# Side-chain swaps in an antibody Fv against UPF0225 protein J5U18_05080

The target was UPF0225 protein J5U18_05080, from Sphingobacteriaceae.

Target sequence: MKQSCPCGLAESYENCCLRIHSDLKVATTAEKLMRARYTAFVVQNIDFLVHTYHPSTRGEQEPEAIAQWAAENKWVGLEIIHATANTVEFKAHFLDASMQAHTHHERSTFKEFEGCWYFVDGLLVS

Starting Fv, numbered sequentially along each chain: VH: QVQLVQSGAEVKKPGASVKVSCKGSGYTFIFRNIHWVRQAPGQRLEWIGEINPKSGKTKYNQKFKGRVTLTVDISASTAYMELSSLRSEDTAVYYCARRKITSVYKFLDIWGQGTLVTVSS VL: DVVMTQSPLSLPVTPGEPASISCRSSQSPLPRKRRIRINWYLQKPGQSPQLLIYGTSNRASGVPDRFSGSGSGTDFTLKISRVEAEDVGVYYCMQLRKGIATFGQGTKVEIK

The predicted pose of the binder on its target:
């Protein structure tokens, strides 16, 4: 029996976020892209994370920093709080290197570009 | 629990070199870049450079290019800053600080206690 | 190169009263390609800097709620709603961009 996708949907990774990792057009909504980006942190697919930044913000990203954050943490789960057409508010739960539990609570903004969804930027929700 | 502990104060003559150490504890050393910042008496904080402990990759403030070298010893969880060809204007407190990142924020969360380097003739 | 400009550079305060410090980044946010974010640090007398606010408005762990940060574009503000004697020191804004940390000049807050 295959494990469910890290993004929290019942489908296997291969039939869920891996399809989006292989073809960005499969992410037909901002929420689907956000789930695929979360799963990319879990599986350390850094190229997908960098490539799915909107072109307006991609050039300011530091792939090494993204990779460090992804690798440093043990990702436990994803909780979608609220989604609109172009925003997703979510909680990503993780354990740090000392096995202490943390929650990353973010409201992320997305934009379409050439028929695909891209992550623009986010704000921590305090 | 998480801390950066620096080596002790140094007194140097002009033209000499100084090497300041910064030992990290309470966290996984290779996951956090170390920044170096100095503060001359009565002056603002001035960035010197950054080192990635895992790769050894560095970035330097051009003001110090050619005079500063950042290194790490991963097995000792220690970063080093060496500044050569010292001048009296290099008299300052030298700090190490660790970078923390999230998907959207970057900042220096933990600082060492500072190391006073005095350059006098 | 980014330049961070603070005002005022000296801020005498009476305990119990509010205080406000401004910070401006020379980096252009336009065309809307980037959100500029800054951090605030307090350096108490004889101590190393300590983080107060990260990402413009988020209080670091253990920082009292009398401290708040705000701002957008290139203009940012640190507010202390009611200054206490322990709040004296030099306040710095900082922008960390592409591995480079750029600090403001500092604002010395002291009891008058």
């Amino acid at each position: 029996m295959k494990q469910s996708c890290p993004c929290g949907l019942a489908e296997s990774y291969e039939n869920c976020c891996l399809r989006i990792h292989s073809d960005l057009k499969v992410a037909t909504t901002a929420e689907k892209l956000m789930r695929a980006r979360y799963t990319a942190f879990v599986v350390q697919n850094i190229d997908f994370l960098v490539h799915t930044y909107h072109p307006s913000t991609r050039g300011e990203q530091e792939p090494e920093a993204i990779a460090q954050w992804a690798a440093e943490n043990k990702w436990v789960g994803l909780e979608i709080i609220h989604a609109t057409a172009n925003t997703v508010e979510f909680k990503a739960h993780f354990l740090d290197a000392s096995m202490q539990a943390h929650t990353h609570h973010e409201r992320s903004t997305f934009k379409e570009f050439e028929g695909c969804w891209y992550f623009v930027d986010g704000l921590l929700v305090s | 629990q998480v801390q950066l502990v620096q080596s002790g104060a140094e007194v140097k003559k002009p033209g000499a070199s100084v090497k300041v150490s910064c030992k990290g504890s309470g966290y996984t050393f290779i996951f956090r870049n170390i920044h170096w910042v100095r503060q001359a008496p009565g002056q603002r904080l001035e960035w010197i450079g950054e080192i990635n402990p895992k790769s050894g990759k560095t970035k330097y403030n051009q003001k110090f290019k050619g005079r500063v070298t950042l290194t790490v010893d991963i097995s000792a969880s220690t970063a080093y800053m060496e500044l050569s060809s010292l001048r009296s204007e290099d008299t300052a407190v030298y700090y190490c600080a660790r970078r923390k990142i999230t998907s959207v924020y970057k900042f220096l969360d933990i600082w060492g206690q500072g190391t006073l380097v005095t350059v006098s003739s | 190169d980014v330049v961070m400009t603070q005002s005022p550079l000296s801020l005498p305060v009476t305990p119990g009263e509010p205080a406000s410090i401004s910070c401006r980044s020379s980096q252009s946010p336009l065309p809307r390609k980037r959100r500029i974010r800054i951090n605030w640090y307090l350096q108490k007398p004889g101590q190393s800097p300590q983080l107060l606010i990260y990402g413009t408005s988020n209080r670091a762990s253990g920082v009292p709620d009398r401290f708040s940060g705000s701002g957008s574009g290139t203009d940012f503000t640190l507010k202390i709603s009611r200054v206490e004697a322990e709040d004296v020191g030099v306040y710095y804004c900082m922008q960390l961009r592409k591995g480079i940390a750029t600090f403001g000049q500092g604002t010395k807050v002291e009891i008058k």

Every structure here, like every gain, loss or lack of change in stability, was estimated by computation rather than measured.

## 1. Heavy R99H

Heavy R99H, in CDR-H3, was predicted to destabilize the complex relative to the starting design. The arginine had formed a salt bridge with target E62 and a hydrogen bond to target Q68. The mutant could not be placed reliably, but a shorter, mostly uncharged histidine would probably serve these partners poorly.

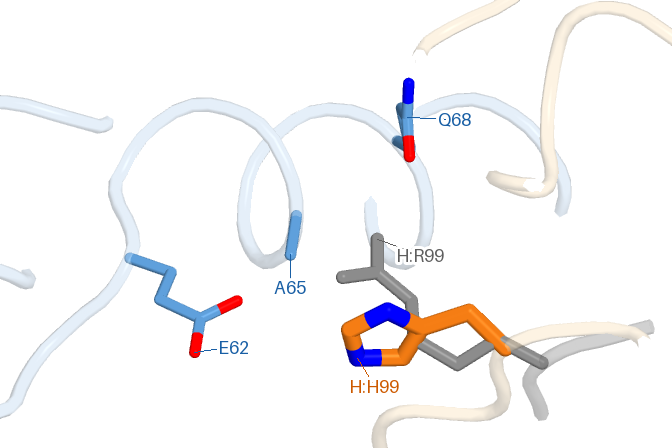
Heavy R99H beside target E62, A65 and Q68, with the old side chain gray, the new one orange and target residues blue. Here and below, any dashes link polar atoms that lie close in one sampled model; a bond that most other predictions lack is treated as absent in the text.

## 2. Light K33R

Swapping light K33 for arginine in CDR-L1 left predicted stability about the same, and the start remained the running best. The lysine had rested against target S56, whereas the arginine found no lasting partner. Elsewhere, light K98 gained a backbone hydrogen bond to target E62 and light R35 lost its salt bridge with target D121, changes that may have offset each other.

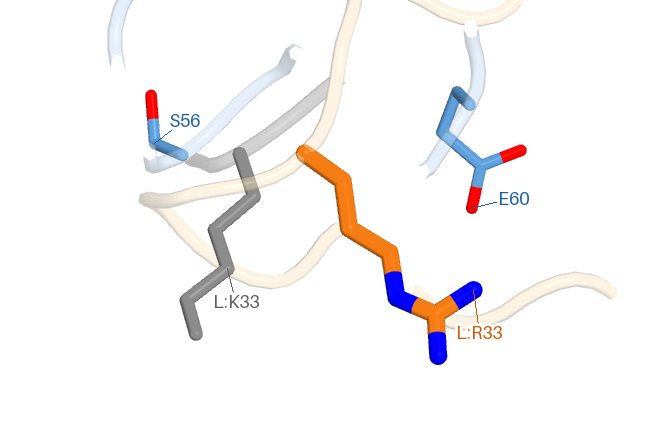
Light K33R with target S56 and E60.

## 3. Heavy G26T

The CDR-H1 swap heavy G26T was predicted to destabilize the complex. The glycine had only grazed target S98, and the mutant's placement was uncertain, so contacts did not explain the loss. The loop may have needed a backbone shape that glycine adopts more easily than branched threonine.

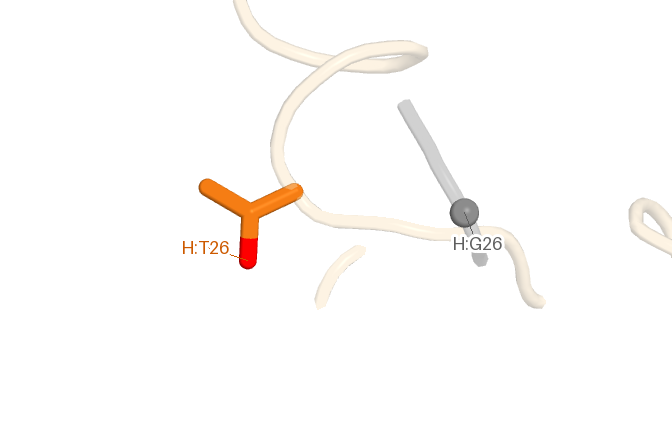
Heavy G26T laid onto the earlier design's pose, with no target residue near enough to draw.

## 4. Heavy G26S and light R97L

Combining heavy G26S with light R97L, in CDR-L3, was predicted to destabilize the complex greatly. Leucine could not replace the salt bridge from light R97 to target E60, and serine removed the same glycine as in the previous mutant. No dependable binding geometry emerged, and the damage could not be assigned to either swap alone.

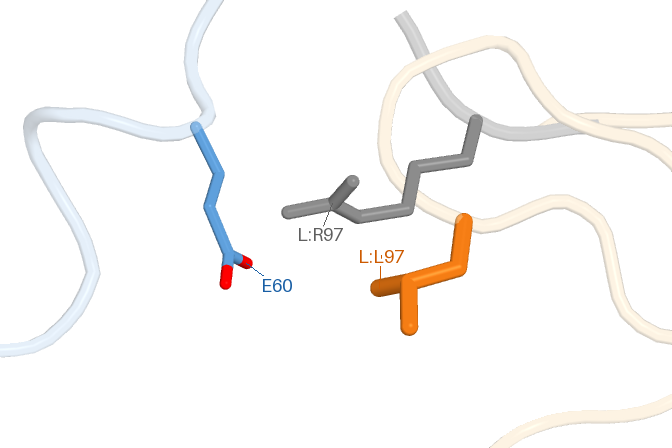
Light R97L beside target E60.

## 5. Light K33L

Light K33L was predicted to stabilize the complex greatly, and this mutant became the running best. Where lysine had leaned on target S56, leucine settled against target H54. Its neighbors also engaged target D121, light R34 through packing and light R35 through a backbone hydrogen bond. Since arginine had brought no benefit, this spot seemed to prefer a compact hydrophobic side chain, which costs less to withdraw from water than a charged one.

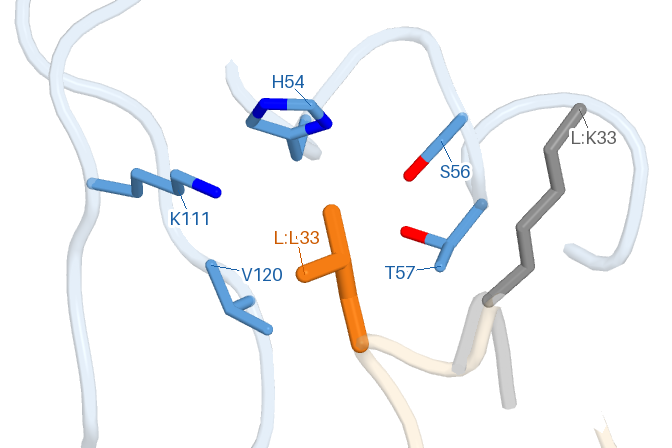
Light K33L among target H54, S56, T57, K111 and V120.

## 6. Heavy K57Y

In CDR-H2, heavy K57Y was predicted to destabilize the complex relative to the new running best. The lysine had lightly brushed target E64, while tyrosine held no consistent contact. Losing a positive charge near that glutamate may have mattered. Packing elsewhere shifted both ways: light L33 met target K111, for example, but light R34 left target D121.

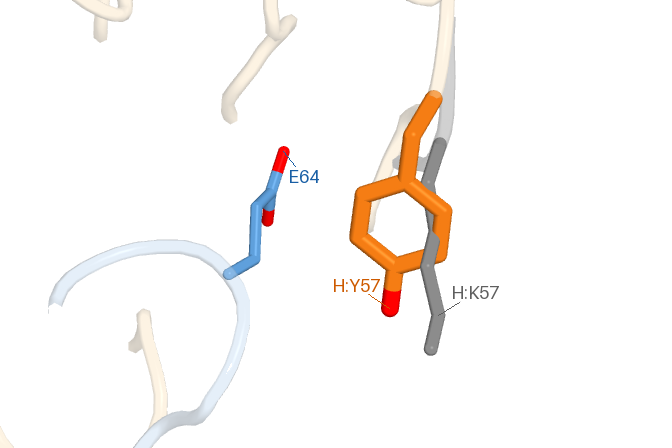
Heavy K57Y near target E64.

## 7. Light P29S and L33R

Together, the CDR-L1 swaps light P29S and L33R were predicted to destabilize the complex. Light position 29 had no regular target partner before or after. The arginine lay against target S56 instead of H54, and the neighboring contacts with target D121 that had arrived with leucine disappeared. That reversal pointed toward light L33R, although removing proline could also have loosened the loop.

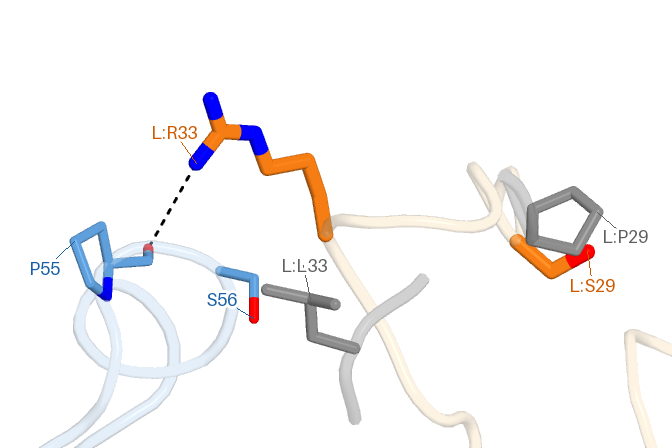
Light L33R and P29S with target P55 and S56, the old binder laid onto the new pose.

## 8. Heavy R99T and V104Q

A large destabilization was predicted for heavy R99T with heavy V104Q, both in CDR-H3. The arginine had bonded to target E62 and Q68, and the valine had fitted against target F119 and G122. The mutant yielded no trustworthy model. Threonine lacks arginine's reach and charge, and glutamine is longer and more polar than valine, so either could have hurt.

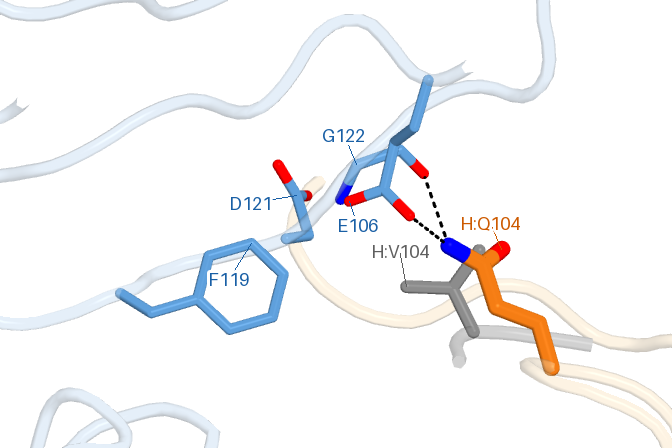
Heavy V104Q with target E106, F119, D121 and G122.

## 9. Heavy R32K and light R97S

Pairing heavy R32K, in CDR-H1, with light R97S was predicted to be roughly neutral, so neither was kept. Lysine preserved the salt bridge with target E72, while serine gave up the one with target E60. Among other shifts, heavy S103 lost its hydrogen bond to target H104. The light R97 salt bridge thus appeared dispensable, at least in this combination.

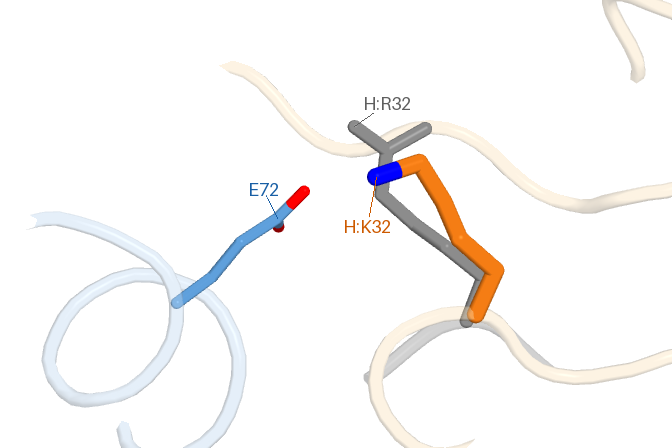
Heavy R32K beside target E72.

## 10. Light P31H and R34G

Light P31H and R34G, in CDR-L1, were predicted to stabilize the complex, and both joined light K33L in the running best. Histidine just reached target S56, where proline had made no regular contact. Glycine reduced the arginine's packing against target T57 and D121 to glancing contact with those residues and target V120.

Light L33 gained packing against target K111, while heavy S103 and V104 lost contacts with target H104 and G122, respectively. A more pliable loop may have seated the leucine better, but neither swap was tested alone.

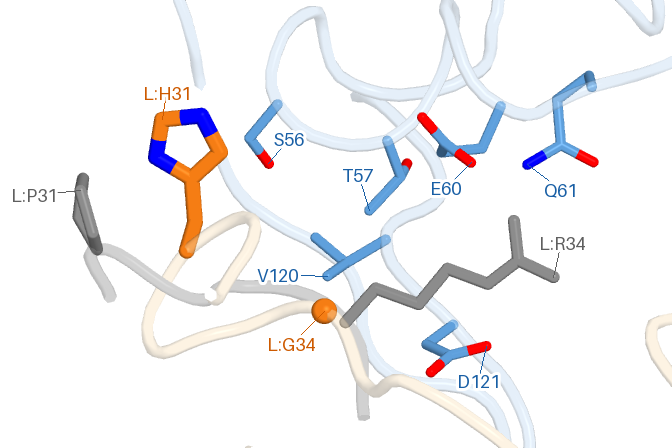
Light R34G and P31H with target S56, T57, E60, Q61, V120 and D121.

## 11. Heavy F31L and light L33R

The mutant carrying heavy F31L, in CDR-H1, and light L33R was predicted to destabilize the complex sharply. Heavy F31 had covered target A71 and E72, but leucine reached only the latter. Light L33 had nestled against target K111 and V120, whereas arginine merely skimmed target S56 and T57. Both sites lost nonpolar packing, which apparently outweighed the recovered contacts of heavy S103 and V104.

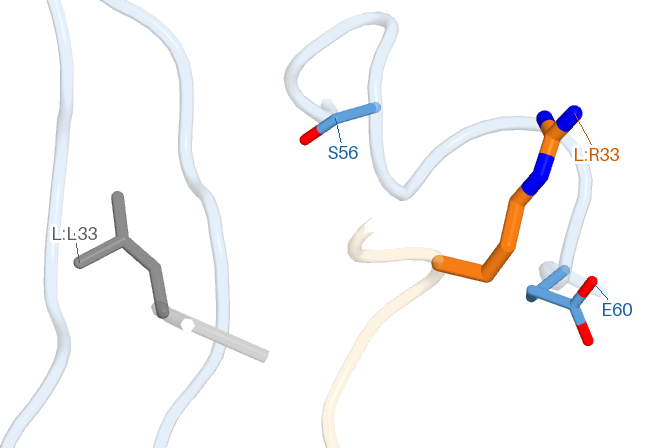
Light L33R with target S56 and E60, the old binder laid onto the new pose.

## 12. Heavy S103G

Heavy S103G, in CDR-H3, was predicted to stabilize the complex and was carried into the running best. Serine had pressed against target W69 and hydrogen-bonded to target E106, while glycine made only faint contact with target W69 and H104.

The gains lay elsewhere: heavy K59 formed a salt bridge with target E62, heavy T102 met target L124, and heavy K106 met target A65, although light K98 lost its backbone bond to target E62. Glycine's small size and flexibility may have let the surrounding residues fit better.

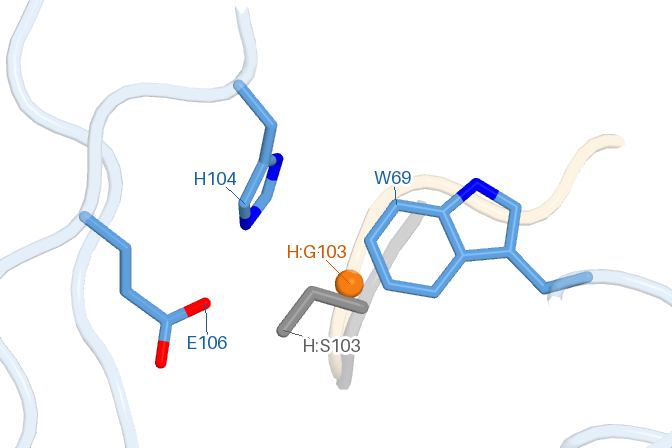
Heavy S103G with target W69, H104 and E106.

## 13. Heavy T102H and G103Q

Strong destabilization was predicted when heavy T102H and G103Q were made together. Threonine had lain against target L124, with glycine close to target W69 and H104. The larger replacements may have crowded this stretch of CDR-H3, but the mutant's position was too uncertain to confirm that.

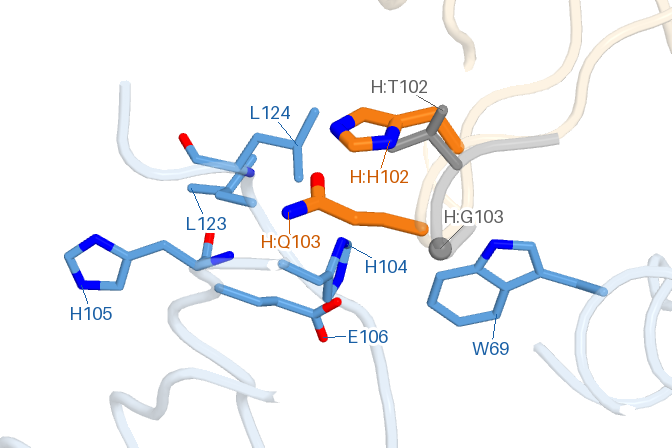
Heavy G103Q and T102H laid onto the earlier design's pose, with target W69, H104, H105, E106, L123 and L124.

## 14. Heavy G103P and Y105R

Heavy G103P with heavy Y105R was predicted to destabilize the complex severely. Proline made fuller contact than glycine had, lying against target F41 and W69 with a backbone hydrogen bond to target Y53. Arginine bonded to the backbone of target G122, giving up tyrosine's packing against target L124 and its bond to that residue's backbone.

Although heavy V104 reached target L124, the contacts gained with heavy S103G all vanished. A stiffer loop, the missing aromatic ring or both may have cost more than the new contacts returned.

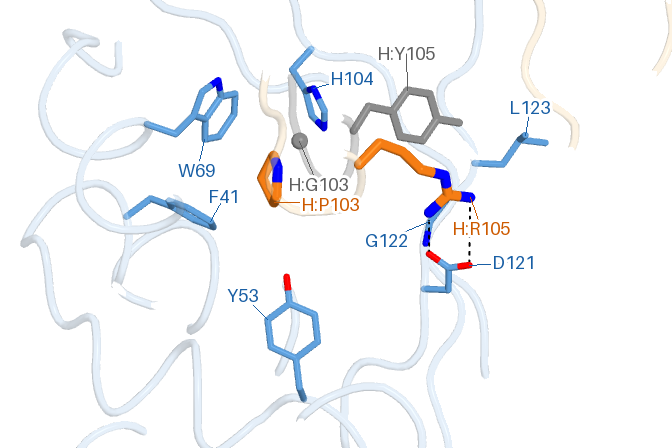
Heavy Y105R and G103P with target F41, Y53, W69, H104, D121, G122 and L123.

## 15. Heavy F31S

On its own, heavy F31S was predicted to destabilize the complex. Phenylalanine had spread across target A71, E72 and A97. The serine mutant offered a backbone hydrogen bond to target Q68 instead, and heavy K106 lost its packing against target A65. That polar bond seemed a poor substitute for the ring's broad surface.

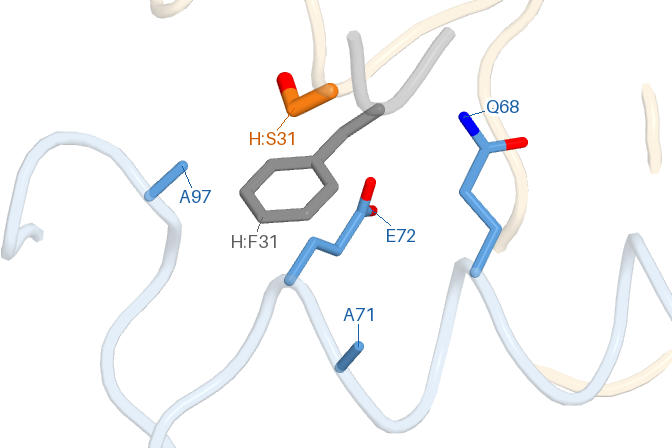
Heavy F31S with target Q68, A71, E72 and A97.

## The final design and what the target favored

The overall best was mutant 12, carrying heavy S103G and light P31H, K33L and R34G. Together these swaps were predicted to stabilize the complex greatly over the start, and the interface was modelled with confidence.

Final sequence: VH: QVQLVQSGAEVKKPGASVKVSCKGSGYTFIFRNIHWVRQAPGQRLEWIGEINPKSGKTKYNQKFKGRVTLTVDISASTAYMELSSLRSEDTAVYYCARRKITGVYKFLDIWGQGTLVTVSS VL: DVVMTQSPLSLPVTPGEPASISCRSSQSPLHRLGRIRINWYLQKPGQSPQLLIYGTSNRASGVPDRFSGSGSGTDFTLKISRVEAEDVGVYYCMQLRKGIATFGQGTKVEIK

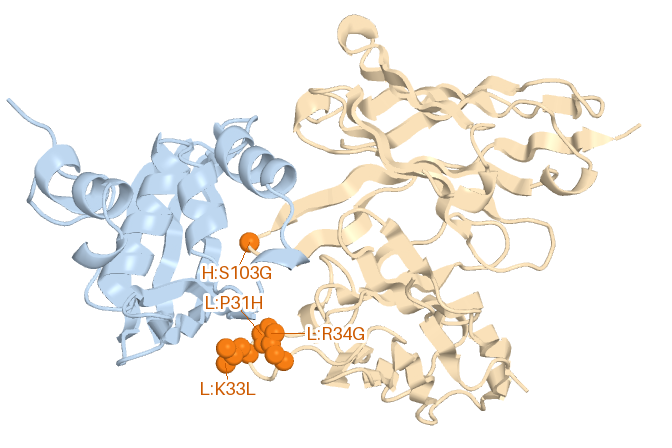
The whole final complex, with the target pale blue, the binder pale orange and side chains that differ from the start as orange spheres.

The predictions favored a binder that met the target's acidic residues with positive charges: heavy R99 and K59 at target E62, heavy R32 at target E72, and light R37 at target D121. Heavy R99 had the clearest support, since both mutants that replaced it fared worse. Lysine at heavy 32 and serine at light 97 were tolerated together.

They also favored nonpolar packing, with an aromatic ring at heavy 31 over target A71 and E72, and leucine at light 33, although that leucine's partners varied between models. In CDR-H3, heavy I101 lay against target A65 and W69, heavy V104 against target F119, and heavy Y105 against target L124, though none was tested alone. Glycine was preferred at heavy 103, and also at light 34 when paired with light H31.

The predictions argued against long, positively charged side chains at light 33, smaller residues at heavy 31 or 99, and replacing heavy G26. Paired swaps that added bulk or rigidity around heavy 103 were also strongly disfavored.